# Fitting a minibinder to a greasy patch edged with charge

How can a small protein cover exposed hydrophobic side chains while also satisfying the charged groups beside them? That was the problem posed by this site on an SCP2 sterol-binding domain-containing protein from Micromonosporaceae, where leucine, methionine and isoleucine lie among arginines, aspartates and proline-rich loops.

Target sequence: MDRTVEYFSGPARERTKLLPRGFSATVRLDLRRPGRIDHWYLIITERDISISQEGEREADCVISADGEVFDRLVAGADPTAATLRSELVFRGSPSVMIHFQRLLPGPPDARGPKRVHGGGGEGRGR

Starting binder, 66 residues: DKEFYEKIIDDLKYIYIPAKDKEIQRKISSALSAIYYNEDPELSVEEILEKLLEKARKVVEEEKKQ

Folding the sequences together gives this model.
């Protein structure tokens, strides 16, 4: 099974709680492999992610990378560094550009704010 | 918005790429990742981008003092 499909069919769903309230986007992944480009569609909300390999349709953001680079990102490589090296390229919604990285595992100190659907520590000092 | 995003990312690359020392590059990307994951997701895209640029500049200034 493709590593991207495995990640977004399971582990990524645990991270949707880090997205802003009401977040909703369709994202197309264009992942380059030897002799082909894989096209995946992610339907992302604050509650769920689905991944499919359907024909052309509208996307809020298109994300492009070499498949090998993206395989490392779903395994924990630093997506900020990849963006700055032009290895991970976003075209479209700036909201997706900012928030998509929260769905990737990233470094251990990359925990997002505790803003999970009506939850959080706002009553304690902020 | 798209132009602002692209401008900030280009500025960040201008800071990031010339830092030939991989340890300095790692300090920059780690600090930026911390902003991505520790900042309130309800902040505007522009506010997050400005914080990223400000932080990258501070990291480089700290390294120059050493």
């Amino acid at each position: 099974m493709d590593r991207t499909v495995e990640y977004f069919s399971g582990p990524a769903r645990e991270r949707t709680k880090l997205l802003p309230r009401g977040f909703s986007a369709t994202v197309r992944l264009d992942l380059r492999r030897p002799g082909r480009i894989d096209h995946w569609y992610l339907i992302i909300t604050e509650r769920d992610i689905s991944i499919s390999q359907e024909g052309e349709r509208e996307a809020d953001c298109v994300i492009s990378a070499d498949g090998e680079v993206f395989d490392r990102l779903v395994a924990g490589a630093d997506p900020t560094a990849a963006t700055l090296r032009s290895e991970l390229v976003f075209r479209g919604s700036p909201s997706v550009m900012i928030h998509f990285q929260r769905l990737l595992p990233g470094p251990p100190d990359a925990r997002g704010p505790k803003r999970v659907h009506g939850g959080g520590g706002e009553g304690r000092g902020r | 918005d798209k132009e602002f995003y692209e401008k900030i990312i280009d500025d960040l690359k201008y800071i990031y790429i010339p830092a030939k020392d991989k340890e300095i590059q790692r300090k920059i990307s780690s600090a930026l990742s911390a902003i991505y994951y520790n900042e309130d997701p309800e902040l505007s895209v522009e506010e997050i981008l400005e914080k990223l640029l400000e932080k990258a500049r501070k990291v480089v200034e700290e390294e120059k003092k050493q």

All structures and binding effects here came from computational prediction, with no laboratory measurement.

The binder began with three helices against the target. Helix 1 met the target's Leu84, Arg85 and Met97, helix 2 crossed from its Asp78 to its Arg102, and helix 3 covered its Pro94 and Ile98. Each mutant was built from the best binder so far, the incumbent, and compared with it.

## Mutant 1

Tyr36 to Val with Asp40 to Tyr was a predicted wash. On helix 2, the smaller valine kept a backbone hydrogen bond to target Arg102 but lost contact with target Ile98 and a hydrogen bond to target Gln101. In the following loop, Tyr40 settled against that arginine, perhaps compensating.

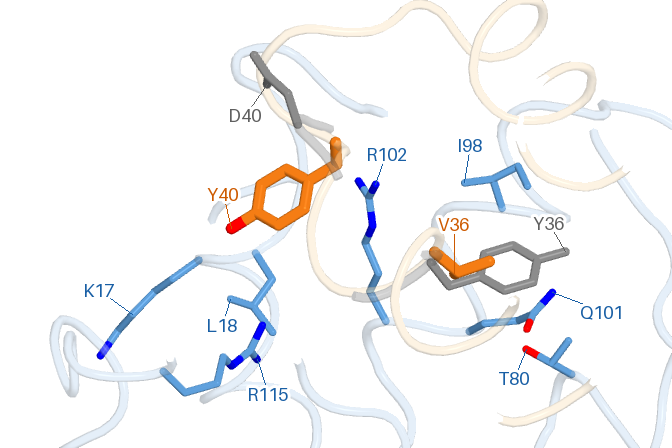
Tyr36 to Val and Asp40 to Tyr, with old side chains gray, new ones orange, and target residues including Gln101 and Arg102 blue. Only one of the repeated predictions is pictured each time, with dashes for its possible hydrogen bonds; only those that persist from model to model count as bonds in the text.

## Mutant 2

Applied to the incumbent, Glu23 to Lys and Glu42 to Asn were computed to be binding-neutral. Position 23, on helix 2, had no lasting target contact either way. In the loop, Asn42 reproduced glutamate's contact with target Pro20 and its hydrogen bond to the target's Arg21 backbone, suggesting that the charge was dispensable.

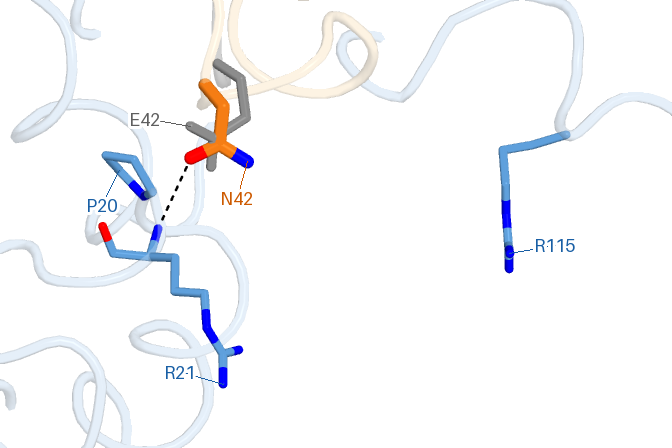
Glu42 to Asn beside target Pro20 and Arg21.

## Mutant 3

The Tyr5 to Ser, Ser33 to Glu variant roughly matched the incumbent in predicted binding. On helix 1, position 5 moved from target Met97 to Pro94, while binder Ile9 took over the methionine. On helix 2, Glu33 gave up hydrogen bonds to target Asp78 and Thr80 and brought negative charge near that aspartate, at surprisingly little net cost.

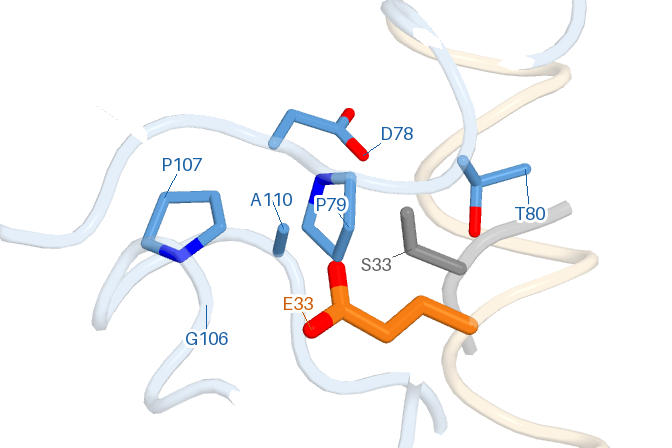
Ser33 to Glu near target Asp78 and Thr80.

## Mutant 4

Modelled affinity after Tyr37 to Met and Glu42 to Asp was essentially unchanged. On helix 2, tyrosine had rested against target Arg102, Ala110 and Arg111, whereas methionine only skimmed the surface. Asp42 formed a salt bridge with target Arg21, possibly offsetting that loss.

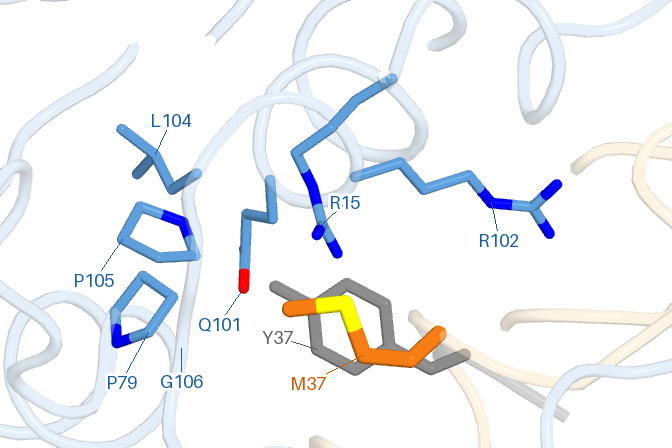
Tyr37 to Met near target Arg15, Arg102 and Leu104.

## Mutant 5

Introducing Ile9 to Met and Tyr36 to Ile gave tighter predicted binding, and this mutant replaced the starting design as incumbent. Met9 brushed target Thr83 and Leu84 from helix 1, where isoleucine had lacked a stable contact. Ile36 kept the packing against target Gln101 and the backbone bond to target Arg102, but lost tyrosine's other contacts. These differences did not clearly explain the gain.

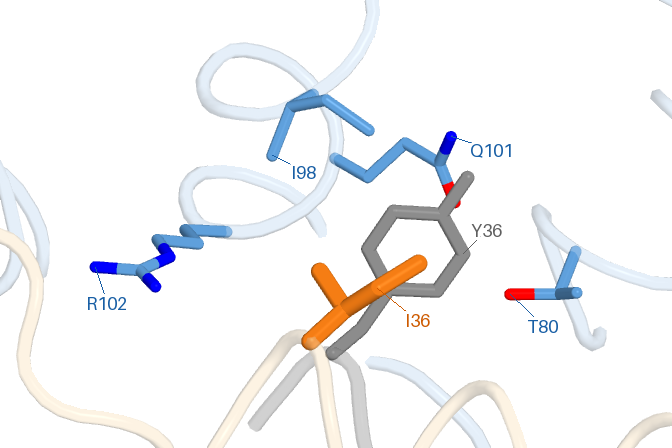
Tyr36 to Ile among target Thr80, Ile98, Gln101 and Arg102.

## Mutant 6

The expected effect of Tyr37 to Lys, Val59 to Ile and Glu63 to Ala was neither stronger nor weaker binding. In the incumbent, Tyr37 hydrogen-bonded to the target backbone at Gln101, Leu104 and Gly106. Lysine retained the Leu104 bond but approached the target's similarly charged Arg15. Both helix 3 changes lay outside the interface.

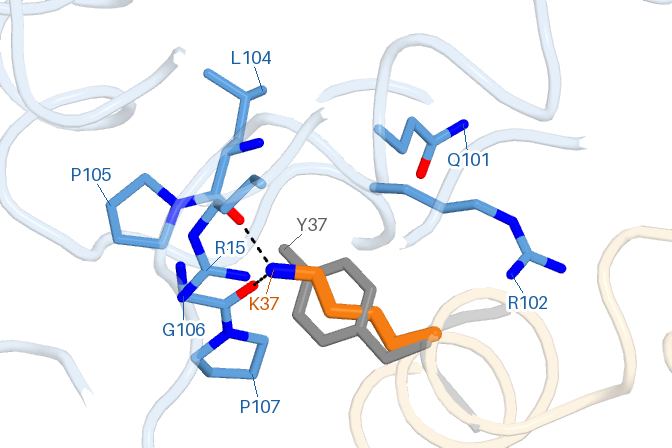
Tyr37 to Lys beside target Arg15, Leu104 and Gly106.

## Mutant 7

Tyr37 to Lys with Leu52 to Met was a predicted improvement, and both were carried forward. Lys37 again bonded to the target's Leu104 backbone, while Met52 on helix 3 grazed target Ile98 as leucine had. Binder Ser33 gained contact with target Pro107. The contrast with mutant 6 hinted at a role for Met52, although it was never tested alone.

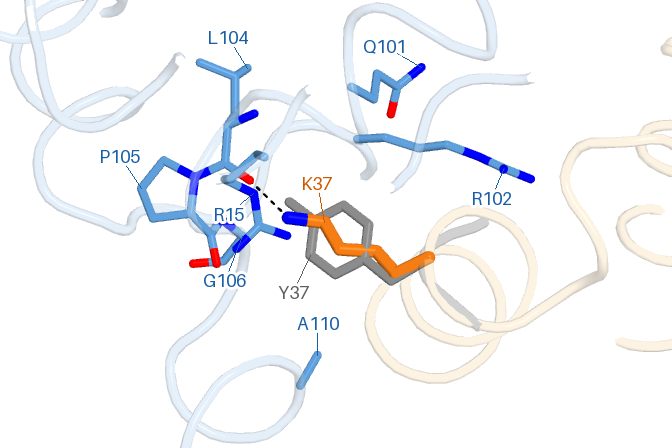
Tyr37 to Lys with target Arg15, Arg102 and Leu104.

## Mutant 8

Applied together, Tyr5 to Glu, Met9 to Gln and Leu49 to Val strongly disfavored modelled binding. Glu5 left target Met97, though Gln9 reached it and bonded to the target's Phe90 backbone. On helix 3, the shorter Val49 scarcely reached target Ile98. Binder Tyr16 and Ser29 also lost hydrogen bonds, so thinning the hydrophobic face may have unsettled the wider interface.

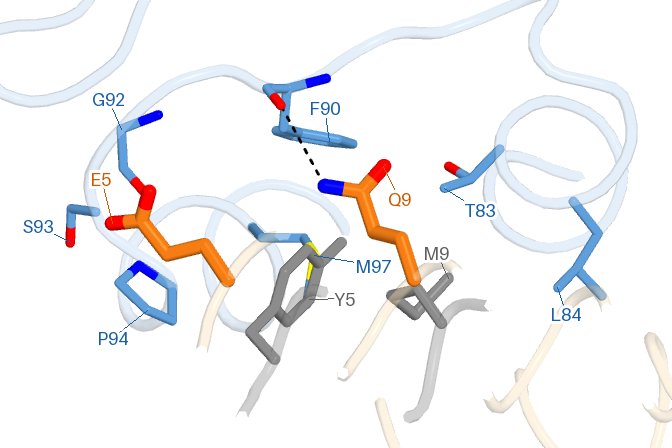
Tyr5 to Glu and Met9 to Gln near target Phe90, Pro94 and Met97.

## Mutant 9

The Met9 to Tyr, Leu12 to Lys variant was predicted to bind far more weakly than the incumbent. Both old helix 1 residues had lightly touched target Leu84; Tyr9 now grazed target Met97, and Lys12 found no stable partner. The binder shifted, losing packing at its Tyr5 and Lys13. Added bulk and charge probably suited this greasy patch poorly.

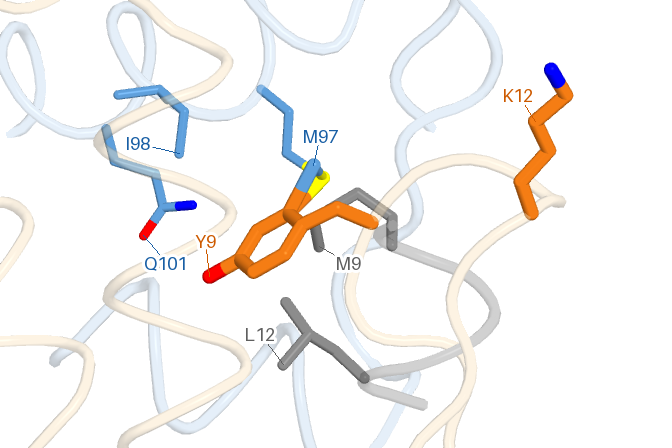
Met9 to Tyr and Leu12 to Lys near target Met97, with the old binder overlaid on the new pose.

## Mutant 10

Computed affinity after Lys2 to Leu, Ile24 to Val and Glu42 to Asn improved, making this the incumbent. Leu2 added a glancing contact from helix 1 to target Met97, while position 24 on helix 2 stayed off the interface. Asn42 kept the bond to the target's Arg21 backbone, and binder Pro41 gained contact with target Leu19. Extra nonpolar contact may have helped, but no single change could be credited.

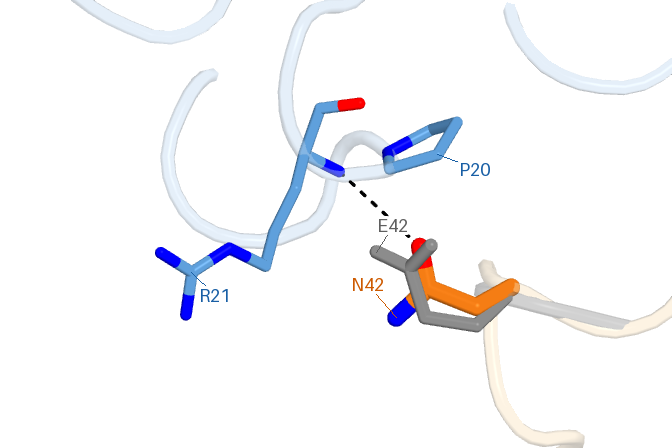
Glu42 to Asn alongside target Pro20 and Arg21.

## Mutant 11

Introducing Val59 to Thr and Glu63 to Ala loosened predicted binding. Neither helix 3 position engaged the target before or after, so contacts offered no explanation. Since Ala63 had been tolerated alongside Ile59 in mutant 6, the polar threonine may have disturbed the binder's own packing.

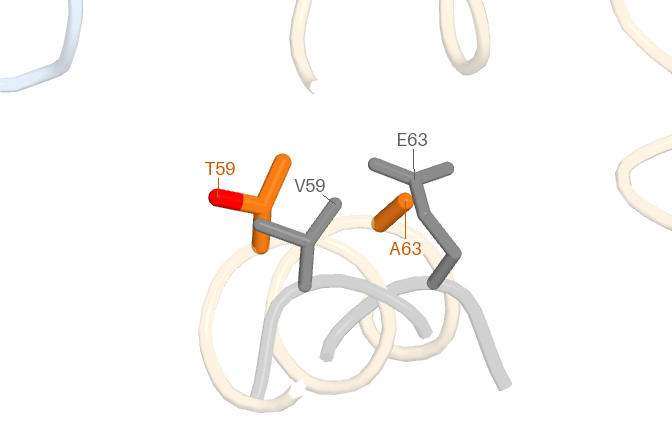
Val59 to Thr and Glu63 to Ala, with no target residue near enough to draw.

## Mutant 12

The expected effect of Tyr5 to Ile and Ser29 to Lys was much weaker binding. Ile5 kept contact with target Pro94 but not Met97. On helix 2, Lys29 still touched target Ala81 but lost serine's hydrogen bond to target Asp78. Despite its complementary charge, lysine formed no salt bridge, perhaps being too long for the space.

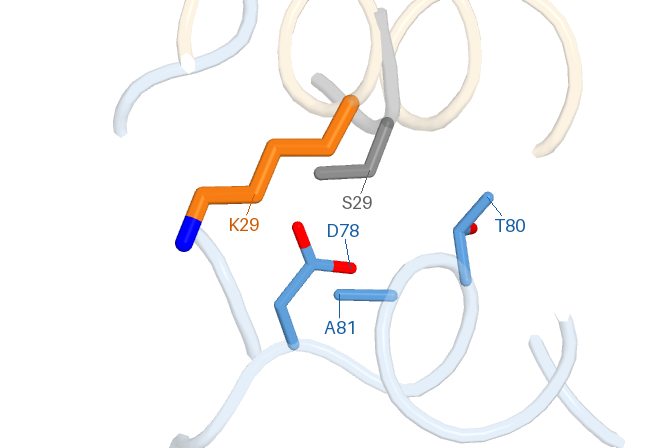
Ser29 to Lys beside target Asp78, Thr80 and Ala81.

## Mutant 13

Arg26 to Asp, Ala31 to Gly and Glu61 to Ala amounted to a predicted impairment. Reversing the charge at position 26 on helix 2 removed a salt bridge to target Asp109, a plausible cause. The other positions had no lasting target contacts, though glycine could also have destabilized helix 2.

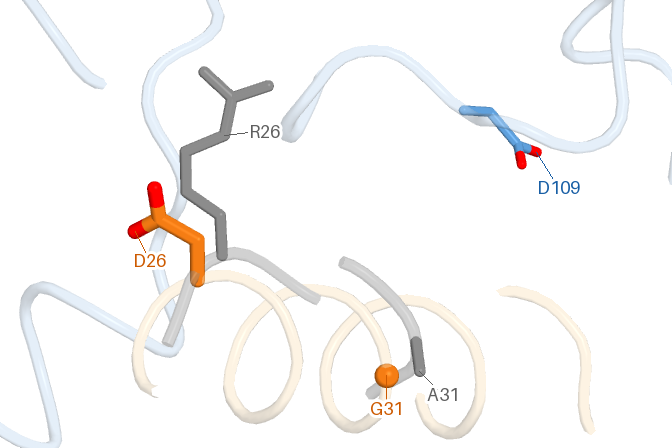
Arg26 to Asp and Ala31 to Gly with target Asp109.

## Mutant 14

Applied to the incumbent, Tyr5 to Ala and Glu50 to Leu favored modelled binding, and both were kept. Ala5 still met target Pro94, while binder Met9 took over target Met97, possibly using room the ring had vacated. Binder Lys37 gained packing against target Arg102. Position 50 on helix 3 remained off the interface, so any contribution was presumably indirect.

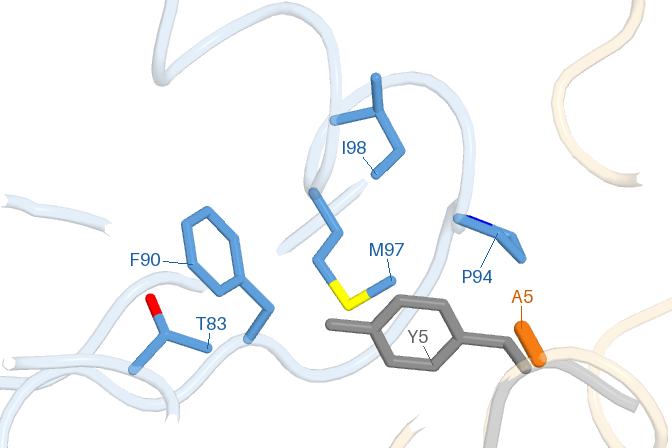
Tyr5 to Ala near target Pro94 and Met97.

## Mutant 15

The Leu12 to Gln, Asp40 to Trp variant was a far weaker binder in the prediction. The original residues had only brushed target Leu84 and Arg102, respectively, and the mutant could not be placed reliably enough to read new contacts. As in mutant 9, a polar replacement for Leu12 accompanied a large loss, hinting that this leucine supported the fold.

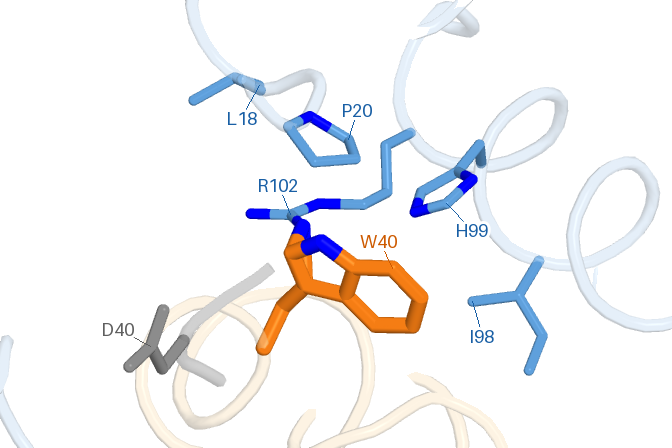
Asp40 to Trp near target Leu18, His99 and Arg102.

## Mutant 16

Predicted affinity after Leu32 to Phe and Ile36 to Leu fell sharply. On helix 2, Phe32 kept contact with target Thr80 and added Leu84, but Leu36 lost the packing that isoleucine now made against target Ile98 and Gln101. Binder Ser33 and Lys37 lost contacts too. Both changes preserved hydrophobicity, pointing to shape as the problem.

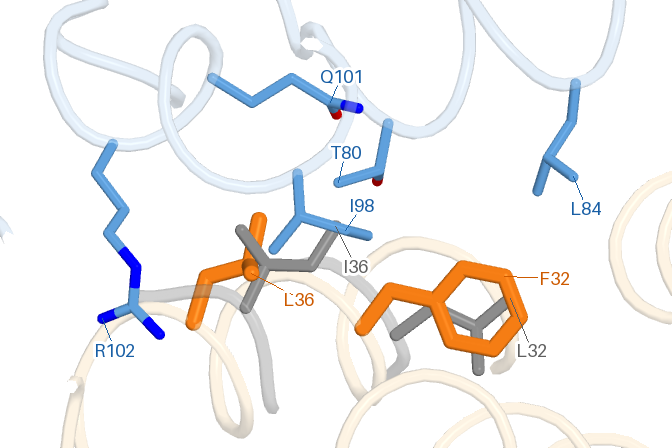
Leu32 to Phe and Ile36 to Leu among target Thr80, Leu84, Ile98 and Gln101.

## Mutant 17

Introducing Tyr16 to Trp, Lys37 to His and Leu49 to Tyr gave much looser computed binding. On helix 1, Trp16 preserved packing but lost the hydrogen bond to target Arg85. His37 kept its bond to the target's Leu104 backbone while releasing Arg102 and Gly106. Tyr49 added contacts with target Pro94 and Met97, which apparently could not compensate.

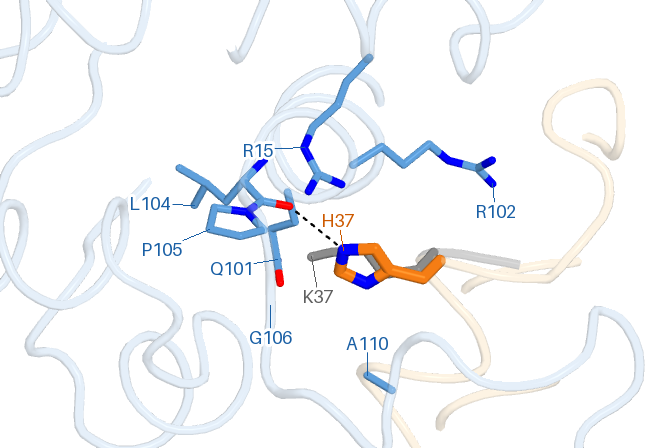
Lys37 to His near target Arg102, Leu104 and Gly106.

## Mutant 18

The expected effect of Ala5 to Glu, Leu32 to Asn and Ile48 to Tyr was far weaker binding. Glu5 and Asn32 still met target Pro94 and Thr80, respectively, but now brought polar groups that may have been costly to bury. On helix 3, Tyr48 reached beyond target Ile98 to His99 and Arg102, while binder Leu49 slipped off Ile98 and binder Asn42 lost its hydrogen bond.

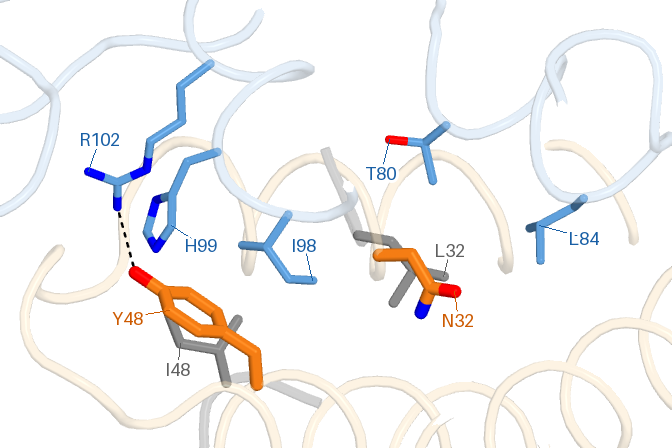
Ile48 to Tyr and Leu32 to Asn with target Thr80, Ile98, His99 and Arg102.

## Mutant 19

Leu32 to Met with Ala34 to Glu was a predicted impairment. Met32 kept contact with target Thr80 and also reached Leu84. Nearby on helix 2, alanine had fitted against target Ala110, whereas glutamate only skimmed it and Arg111. Either the looser fit or methionine's flexibility could have been responsible.

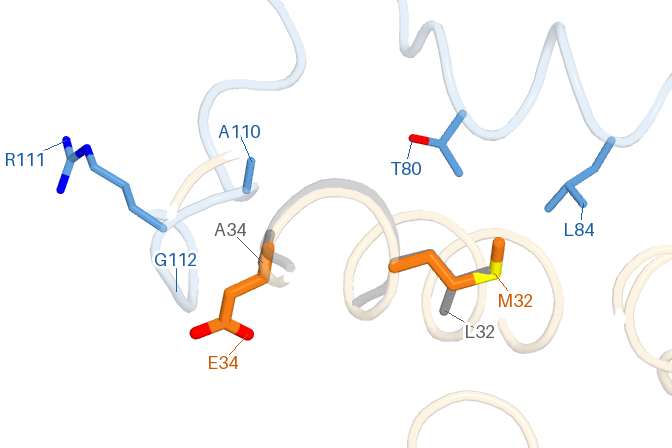
Leu32 to Met and Ala34 to Glu near target Thr80, Leu84 and Ala110.

## What this target wants

The best design was mutant 14, with a confidently modelled interface and far better predicted binding than the start. It carried Lys2 to Leu, Tyr5 to Ala, Ile9 to Met, Ile24 to Val, Tyr36 to Ile, Tyr37 to Lys, Glu42 to Asn, Glu50 to Leu and Leu52 to Met.

Final sequence: DLEFAEKIMDDLKYIYIPAKDKEVQRKISSALSAIIKNEDPNLSVEEILLKMLEKARKVVEEEKKQ

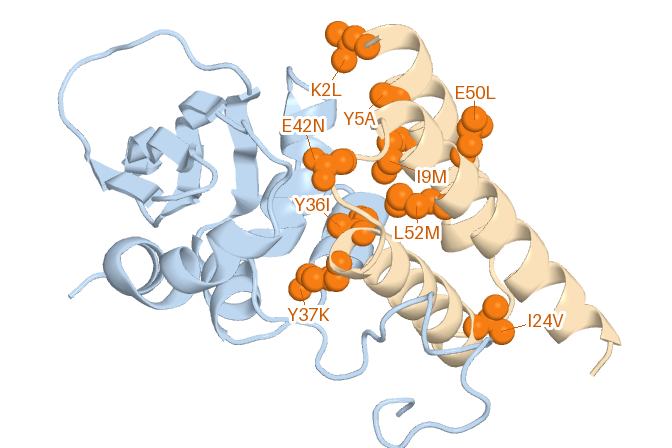
The final complex, with the target pale blue, the binder pale orange and side chains that differ from the start as orange spheres.

The predictions favor a binder with a mostly aliphatic contact face: Ala5 against target Pro94, Met9 against target Met97, Leu32 against target Thr80, and Ile36, Ile48 and Leu49 around target Ile98.

Around that face, they favor well-placed hydrogen bonds: Tyr16 to target Arg85, Lys13 to target Ser86, and a small Ser29 to target Asp78. The target's loops offer backbone partners, with Leu104 and Gly106 suiting a long donor such as binder Lys37, and Arg21 suiting a polar residue such as binder Asn42.

They disfavor polar replacements for binder Leu12, glutamate at positions 5 or 34, lysine at 29, charge reversal at 26, and aromatic rings at 48 or 49. Every mutant that replaced Leu32 also fared worse. Because changes came in groups, these preferences remain inferences, but extra contacts from a larger side chain repeatedly failed to improve predicted binding when established ones were lost.